The target is the Mug135-like C-terminal domain-containing protein from Gymnopus androsaceus JB14.

Target sequence: MNDTINTTKNDLRTLIDTRFDRVEQQMKVFQNTLRGAGNVIQYDPILNNAGAPLPLPPITSSQDLIALENADVSTWYRYYFPEEPQVAVAIAVKKIQIARYIGCNSEVV

Starting binder sequence: QTLAEALKALKAEDPELPEEAVDESDDSPYKNAIKVLKLLKAEEKALDAIEKAIKSLPKGSKAEKDVRKMLKKGRNIVKKIRKQVKKYLSQ

Here is the predicted structure of the unmutated complex.
């Protein structure tokens, strides 16, 4: 009886914490959209939906994203969009979608 | 048992896909602020459901106290983030 209540309570705490983590990630994305190219105030790093560790050094400016080699662009694209087709997507499209995901409003192509 | 029902109802909602929930133009700061506010509204509804579910717990129990602490923390987070978003939007 008490174990069932405690299990439900713990599951609820985990669910709520996870959902607030997602809200805080979206708050970081919003804040990034206010930072222009990220040269004065760097972009906050944005985790993927799974909260997995970043696959490469953080993207902290639009120039970081512009300067990525194609292989690194594809690595970031797979990290943020694992359910999307990987091969059929042009590099420029990948950059635009990564920029949108992290709140980079500056031109990246 | 109401707590378990609240948990089930919360799992059935889909608040983690804000990009499809916002049918606005382009990637403006306004669009992203709306995504945050929609997620916060969903979290407020979740906290309201949990608060109603507290009545199913033994009064004065450790479980009731723990859930009330969870609610207080969640309410403070929602209030803080909403204030920050509105502050940015008013600049």
């Amino acid at each position: 009886m008490n174990d069932t209540i405690n299990t439900t309570k713990n599951d609820l705490r985990t669910l709520i914490d996870t959902r607030f983590d997602r809200v805080e990630q979206q708050m970081k994305v919003f804040q990034n959209t206010l930072r222009g190219a990220g040269n004065v105030i760097q972009y906050d790093p944005i985790l993927n939906n799974a909260g997995a560790p970043l696959p490469l050094p953080p993207i902290t400016s639009s120039q970081d994203l512009i300067a990525l080699e194609n292989a690194d662009v594809s690595t970031w694209y797979r990290y943020y969009f694992p359910e999307e087709p990987q091969v059929a997507v042009a590099i420029a499209v990948k950059k635009i979608q990564i920029a949108r995901y992290i709140g980079c409003n500056s031109e990246v192509v | 048992q109401t707590l378990a029902e609240a948990l089930k109802a919360l799992k059935a909602e889909d608040p983690e896909l804000p990009e499809e929930a916002v049918d606005e133009s382009d990637d403006s700061p306004y669009k992203n602020a709306i995504k945050v506010l929609k997620l916060l509204k969903a979290e407020e509804k979740a906290l309201d459901a949990i608060e109603k579910a507290i009545k199913s717990l033994p009064k004065g129990s450790k479980a009731e106290k723990d859930v009330r602490k969870m609610l207080k923390k969640g309410r403070n987070i929602v209030k803080k983030i909403r204030k920050q978003v509105k502050k940015y939007l008013s600049q």

All structures and mutational effects described here are computed predictions, not experimental measurements.

## Design 1

The binder bearing Glu16Asp/Ala42Phe/Gln84Tyr is predicted to perform like the parent sequence, here the starting binder. Tyr84 keeps the contact with target Met27 and adds target Phe30, Phe42 rests against target Arg19, and Asp16 only grazes the target. Binder Leu40 and Tyr88 give up contacts, which may offset the added aromatic packing.

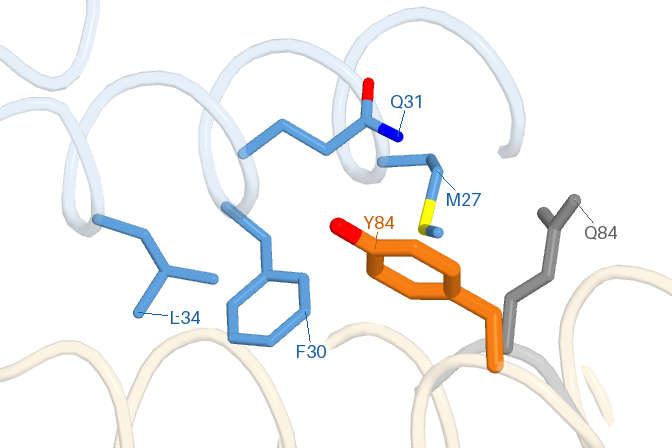
Gln84Tyr near target Met27 and Phe30, with the old side chain in gray, the new in orange and target residues in blue. Here and below, any dashes link polar atoms that lie close in one sampled model; the discussion ignores those that don't recur across predictions.

## Design 2

Introducing Leu17Asn/Glu19Gln/Tyr88Asn improves predicted binding. Two previously unengaged loop positions join the interface: Asn17 meets target Arg22 and hydrogen-bonds to target Asn49, while Gln19 lies against target Tyr101. In helix 3, Asn88 retains target Phe30 and Leu34 but lacks the tyrosine's contacts with target Met27 and Gln31. The loop is a plausible, though not isolated, source of the gain. This design becomes the parent sequence.

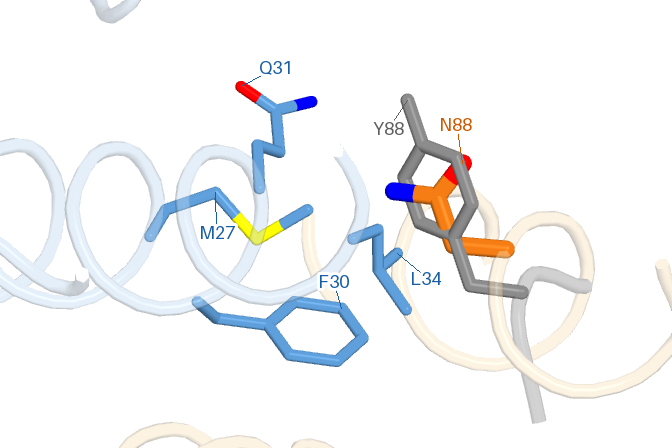
Tyr88Asn with target Met27, Phe30, Gln31 and Leu34.

## Design 3

Introduced into the binder, Glu20Asn/Leu47Ala/Ile77Val severely compromises computed affinity. The shorter Asn20 loses the glutamate's hydrogen bond and packing with target Asn49, and Val77 touches target Glu24 instead of Phe20. Binder position 47 remains marginal to the interface. Binder Leu3 also leaves target Leu12, suggesting that the disturbance extends beyond the mutated sites.

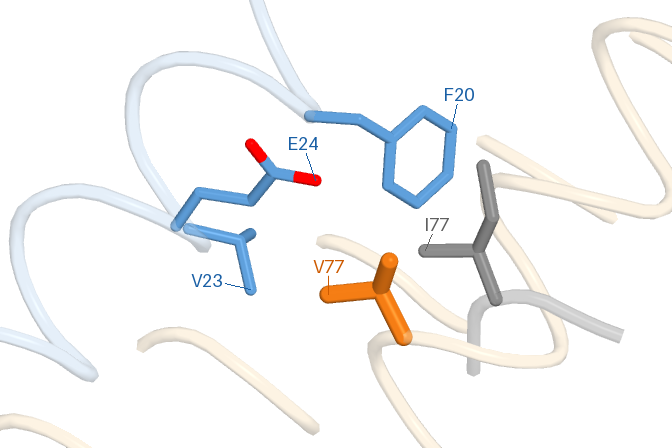
Ile77Val with target Phe20, Val23 and Glu24.

## Design 4

In the modelled complex, the Pro29Gln/Asn32Asp/Leu39Thr variant binds far less favorably than the parent sequence. All three mutations lie in helix 2. Gln29 loses the proline's close fit to target Thr33 and Leu34, and Asp32 keeps target Phe30 but loses Thr33 and the hydrogen bond to Gln26. Thr39 forms its own bond to target Gln26, apparently too little to compensate for a more polar helix face.

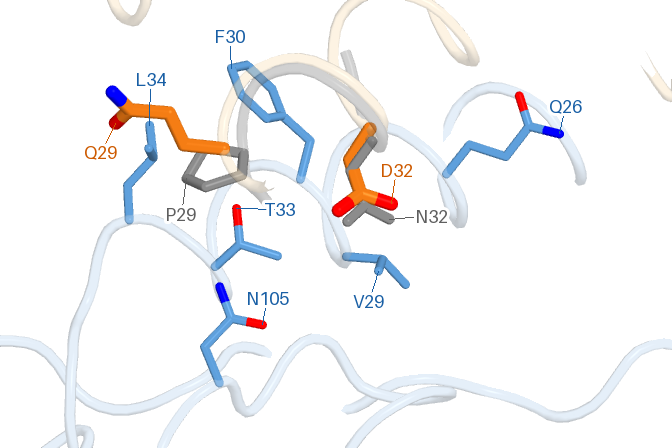
Asn32Asp and Pro29Gln with target Gln26, Phe30, Thr33 and Leu34.

## Design 5

The binder bearing Asp27Trp/Leu39Ser/Ile81Phe is predicted to fall far short of the parent sequence. Trp27 loses the aspartate's salt bridge to target Arg100 and its backbone hydrogen bond to target Asn105. Ser39 hydrogen-bonds to target Gln26 but no longer covers target Val23. Although Phe81 extends from target Val23 to Glu24 and Met27, the binder shifts position and helix 1 sheds contacts.

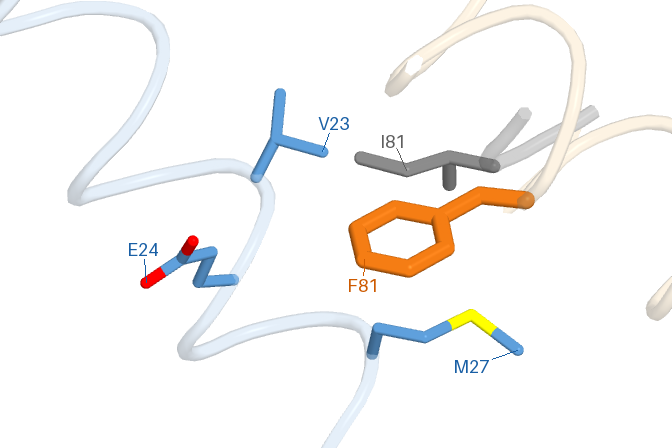
Ile81Phe with target Val23, Glu24 and Met27.

## Design 6

Introducing Leu39Met/Glu43Thr/Ile77Val leaves predicted binding essentially unchanged. Met39, flexible and nonpolar, preserves the leucine's contacts with target Val23 and Gln26 and adds Arg22. Thr43 stays against target Phe20 but forfeits the salt bridge to target Arg19, which seems dispensable in this combination. Val77 here retains target Phe20, so this mutation alone is unlikely to explain design 3.

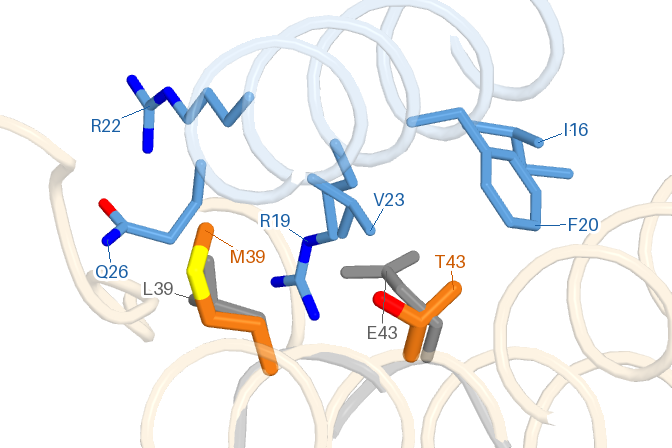
Leu39Met and Glu43Thr with target Arg19, Phe20, Arg22, Val23 and Gln26.

## Design 7

With Leu3Phe/Val78Phe/Val85Ile, the expected affinity drops sharply. In helix 3, Phe78 adds target Val23 to its contact with Phe20, and Ile85 keeps target Met27 and Phe30. In helix 1, however, Phe3 loses the leucine's hold on target Thr8, Lys9 and Leu12, and binder Leu7 comes away too. The bulkier side chains may prevent helix 1 from seating.

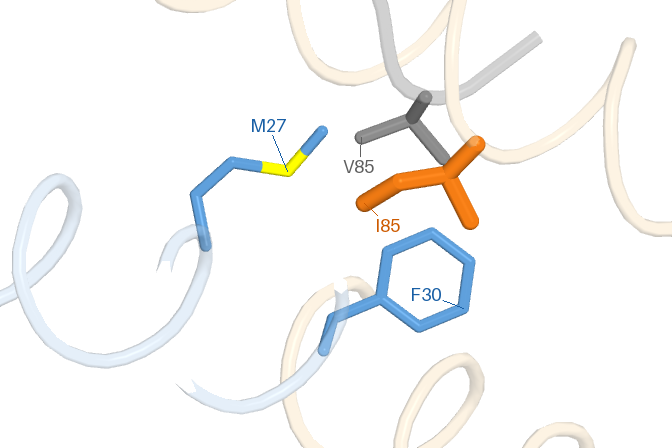
Val85Ile with target Met27 and Phe30.

## Design 8

In the modelled complex, the Pro15Gln/Asn17Trp/Asn88His variant binds about as favorably as the parent sequence. Gln15 loses the proline's contacts with target Arg19 and Arg22. Trp17 trades target Arg22 and Asn49 for packing against Arg19, which also gains a salt bridge from binder Glu13, perhaps balancing the losses. His88 touches target Phe30 and Leu34, as the asparagine does.

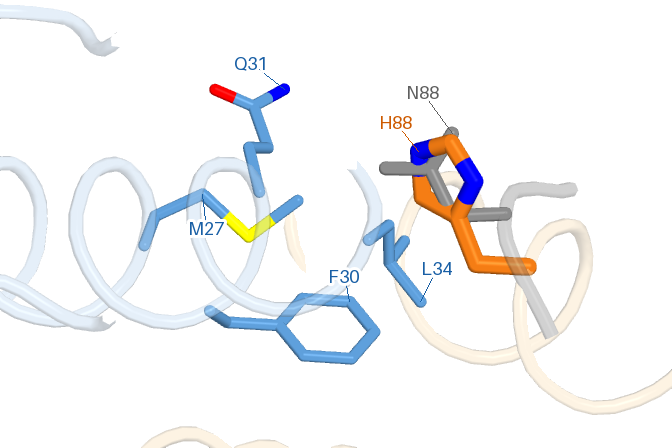
Asn88His with target Phe30 and Leu34.

## Design 9

The binder bearing Ala4Pro/Asp27Glu/Gln84His is predicted to underperform the parent sequence by a wide margin. Glu27 still touches target Arg100 but loses both the salt bridge and the backbone bond to target Asn105, suggesting that side-chain length matters as well as charge. Pro4 closes on target Thr8, though proline may strain helix 1. His84 packs against target Met27 and hydrogen-bonds to target Gln31 without rescuing the design.

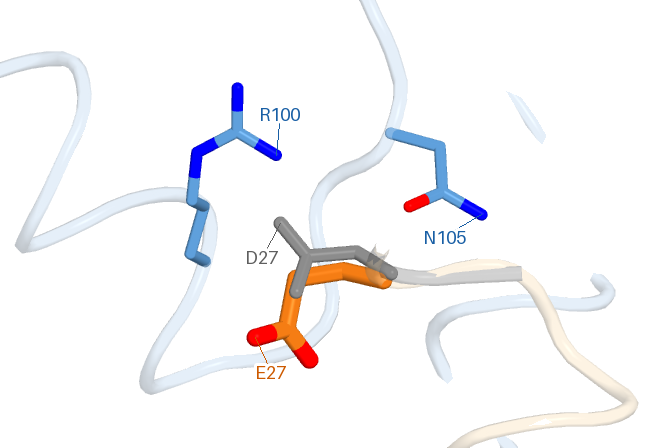
Asp27Glu with target Arg100 and Asn105.

## Design 10

Introducing Leu10Ile/Asp14Glu/Ala63Val strengthens predicted binding. Ile10 keeps target Leu15 and gains a backbone hydrogen bond to target Arg19. Whereas Asp14 pairs only with target Arg22, the longer Glu14 also bridges to Arg19. In helix 3, Val63 firms up the alanine's glancing contact with target Ile5. Each of these modest changes could contribute, and all three pass into the new parent sequence.

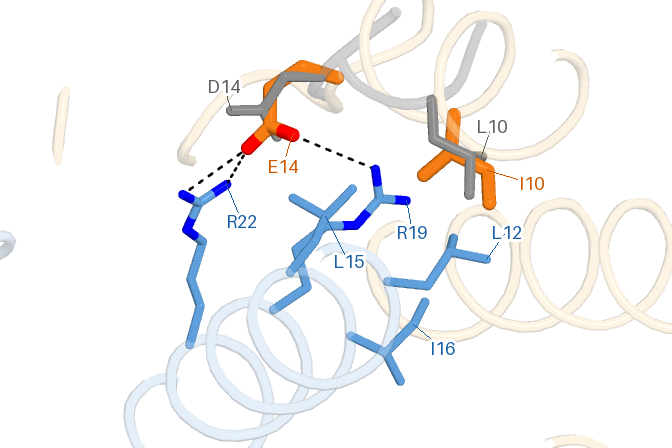
Leu10Ile and Asp14Glu with target Leu15, Arg19 and Arg22.

## Design 11

Introduced into the binder, Glu24Val/Asp27Ile/Leu39Asp greatly reduces computed affinity. Val24 packs against target Arg100, but Ile27 cannot replace the aspartate's salt bridge to that residue. Asp39 hydrogen-bonds to target Gln26 while abandoning Arg22 and Val23, and binder Pro29 lifts off target Thr33 and Leu34. The pattern suggests that binder position 27 needs its charge and position 39 its hydrophobic bulk.

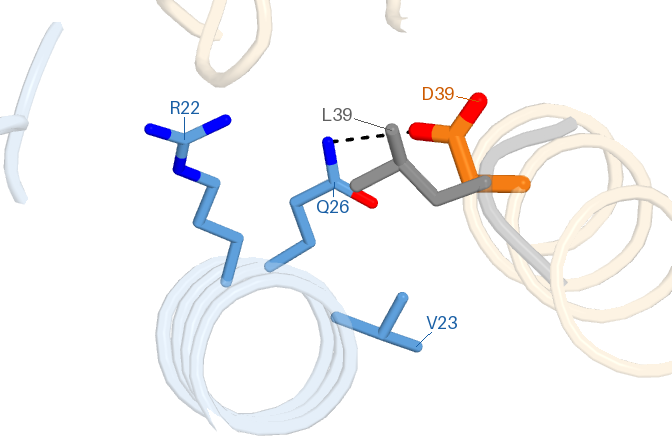
Leu39Asp with target Arg22, Val23 and Gln26.

## Design 12

In the modelled complex, the Leu7Pro/Gln19Ile/Ala42Tyr variant binds much less favorably than the parent sequence. Pro7 loses the leucine's contacts with target Thr8, Asp11 and Leu12, and binder Leu3 detaches as the binder moves. Lacking a backbone amide hydrogen, proline probably disrupts helix 1. Ile19 also releases target Tyr101, and Tyr42 loses the alanine's backbone bond to target Arg19.

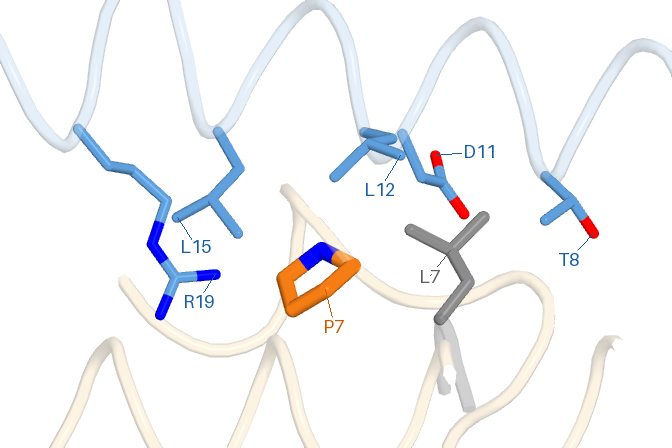
Leu7Pro with target Thr8, Asp11 and Leu12.

## Design 13

The binder bearing Glu24Lys/Ala33Met/Ile81Arg is predicted to match the parent sequence. Lys24, like the glutamate, only brushes target Arg100, and Met33 keeps the alanine's contact with target Phe30. Arg81 exchanges packing against target Val23 for a salt bridge to target Glu24, so binder position 81 appears not to require a hydrophobic residue.

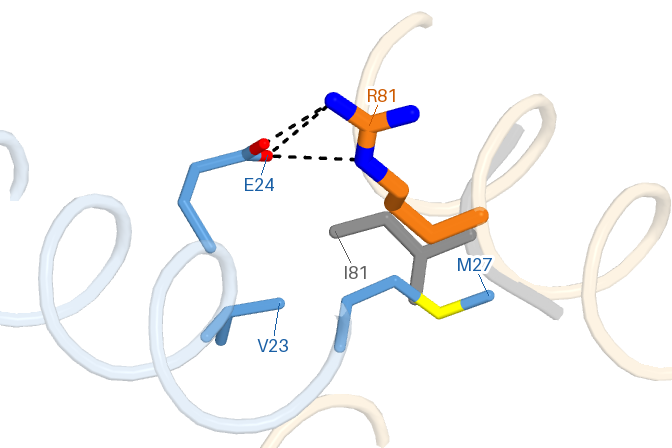
Ile81Arg with target Val23, Glu24 and Met27.

## Design 14

Introducing Ile10Val/Glu14Leu/Asn32Ile causes a steep decline in predicted binding. Val10 preserves the isoleucine's interactions, but the uncharged Leu14 merely rests against target Arg19, losing the salt bridges to it and to Arg22. Ile32 touches target Val29 and Phe30 while giving up Thr33 and the hydrogen bond to Gln26. Nonpolar contact seems a poor substitute for these polar interactions.

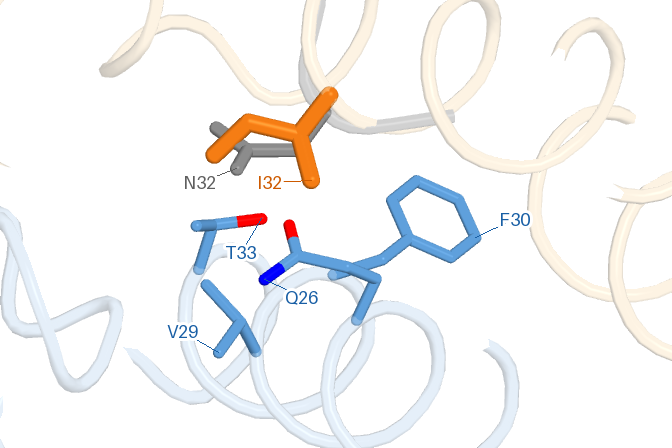
Asn32Ile with target Gln26, Val29, Phe30 and Thr33.

## Design 15

With Glu24Ile/Leu57Arg/Asp66Asn, the expected affinity is heavily compromised. Asn66 remains against target Lys9 but lacks the charge for the aspartate's salt bridge. Arg57 loses the leucine's light contact with target Ile5, while Ile24 moves closer to target Arg100. Binder Leu3 also releases target Lys9, so weaker anchoring at this end of the target helix may underlie the loss.

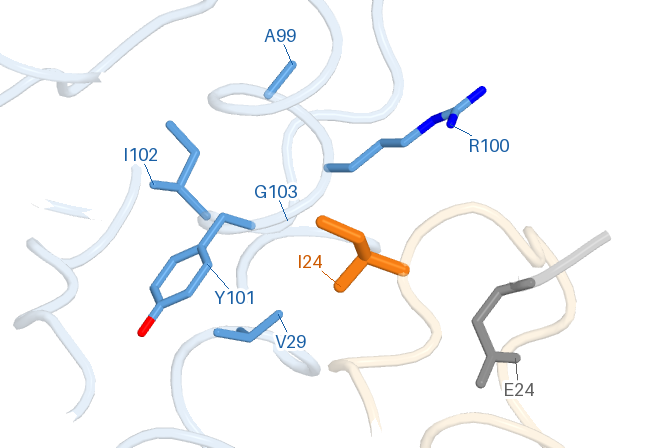
Glu24Ile with target Val29, Arg100 and Tyr101, the old binder superimposed on the new pose.

## Design 16

In the modelled complex, the Glu20Leu/Lys31Ser/Ile81Thr variant binds more favorably than the parent sequence. Leu20 gives up the glutamate's hydrogen bond to target Asn49 but stays beside it and reaches the rings of target Phe81 and Tyr101. Nearby, binder Asn17 and Gln19 gain hydrogen bonds to target Tyr101 and Gln26, respectively. Position 31 makes no lasting contact before or after, and Thr81 loosens from target Val23, so the loop is the likeliest source of the gain. This design becomes the parent sequence.

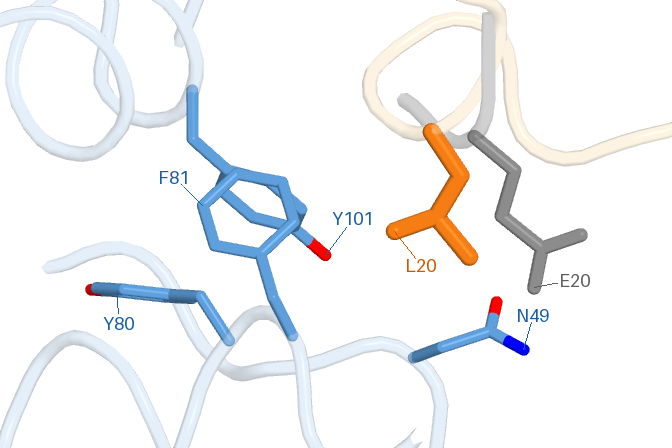
Glu20Leu with target Asn49, Tyr80, Phe81 and Tyr101.

## Design 17

The binder bearing Asn17Glu/Gly74Glu/Asn88Gln is predicted to underperform the parent sequence. Glu17 forms a salt bridge to target Arg22 but loses the hydrogen bonds to target Asn49 and Tyr101, and binder Gln19 leaves target Gln26. Glu74 adds packing against target Ile16 and Phe20, yet brings its charge close to target Asp17, probably a repulsive arrangement. Gln88 keeps the asparagine's contacts with target Phe30 and Leu34.

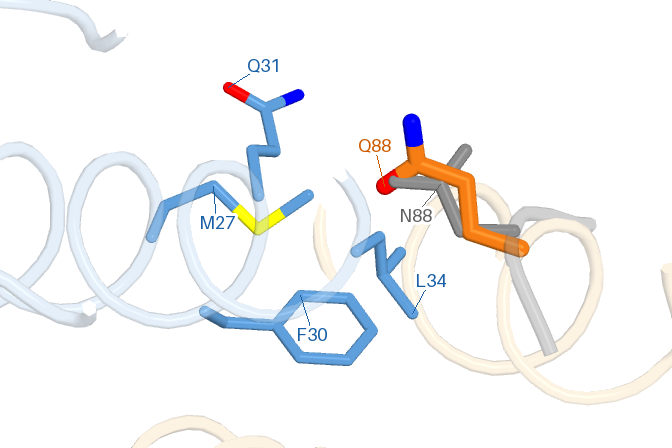
Asn88Gln with target Phe30 and Leu34.

## Final sequence and binding preferences

Design 16, which accumulates the mutations of designs 2, 10 and 16, is the best overall. It is predicted to bind far better than the starting binder, with a confidently modelled interface.

Final binder sequence: QTLAEALKAIKAEEPENPQLAVDESDDSPYSNAIKVLKLLKAEEKALDAIEKAIKSLPKGSKVEKDVRKMLKKGRNIVKKTRKQVKKNLSQ

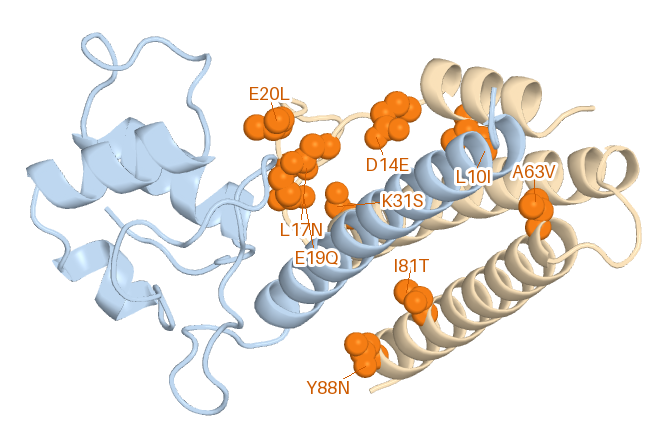
The final complex, with the target in pale blue, the binder in pale orange and side chains that differ from the start as orange spheres.

Because mutations were tested in groups, preferences at single positions are inferences. The predictions favor a largely hydrophobic surface along the target helix. Binder Leu7, Ile10, Ile50 and Met70 cover target Leu12, Leu15 and Ile16; binder Ile77 and Val78 meet target Phe20; and binder Pro29, Val36 and Val85 cover the stretch from target Met27 to Leu34. Binder position 39 suits leucine or methionine against target Val23, while positions 81 and 88 accept polar residues.

Around this core, the predictions favor acidic binder residues opposite basic target residues: Glu14 at Arg19, Asp66 at Lys9 and specifically aspartate at position 27 for Arg100. In the binder loop, they favor the neutral amides Asn17 and Gln19 for hydrogen bonding, with Leu20 against target Phe81 and Tyr101. Binder Asn32 is also best retained.

The changes to avoid, each seen only in designs predicted to bind worse, are proline within helix 1, phenylalanine at binder position 3, small polar residues at position 39, any tested replacement of Asp27, removal of the charge at position 14 or 66, and an acidic side chain facing target Asp17.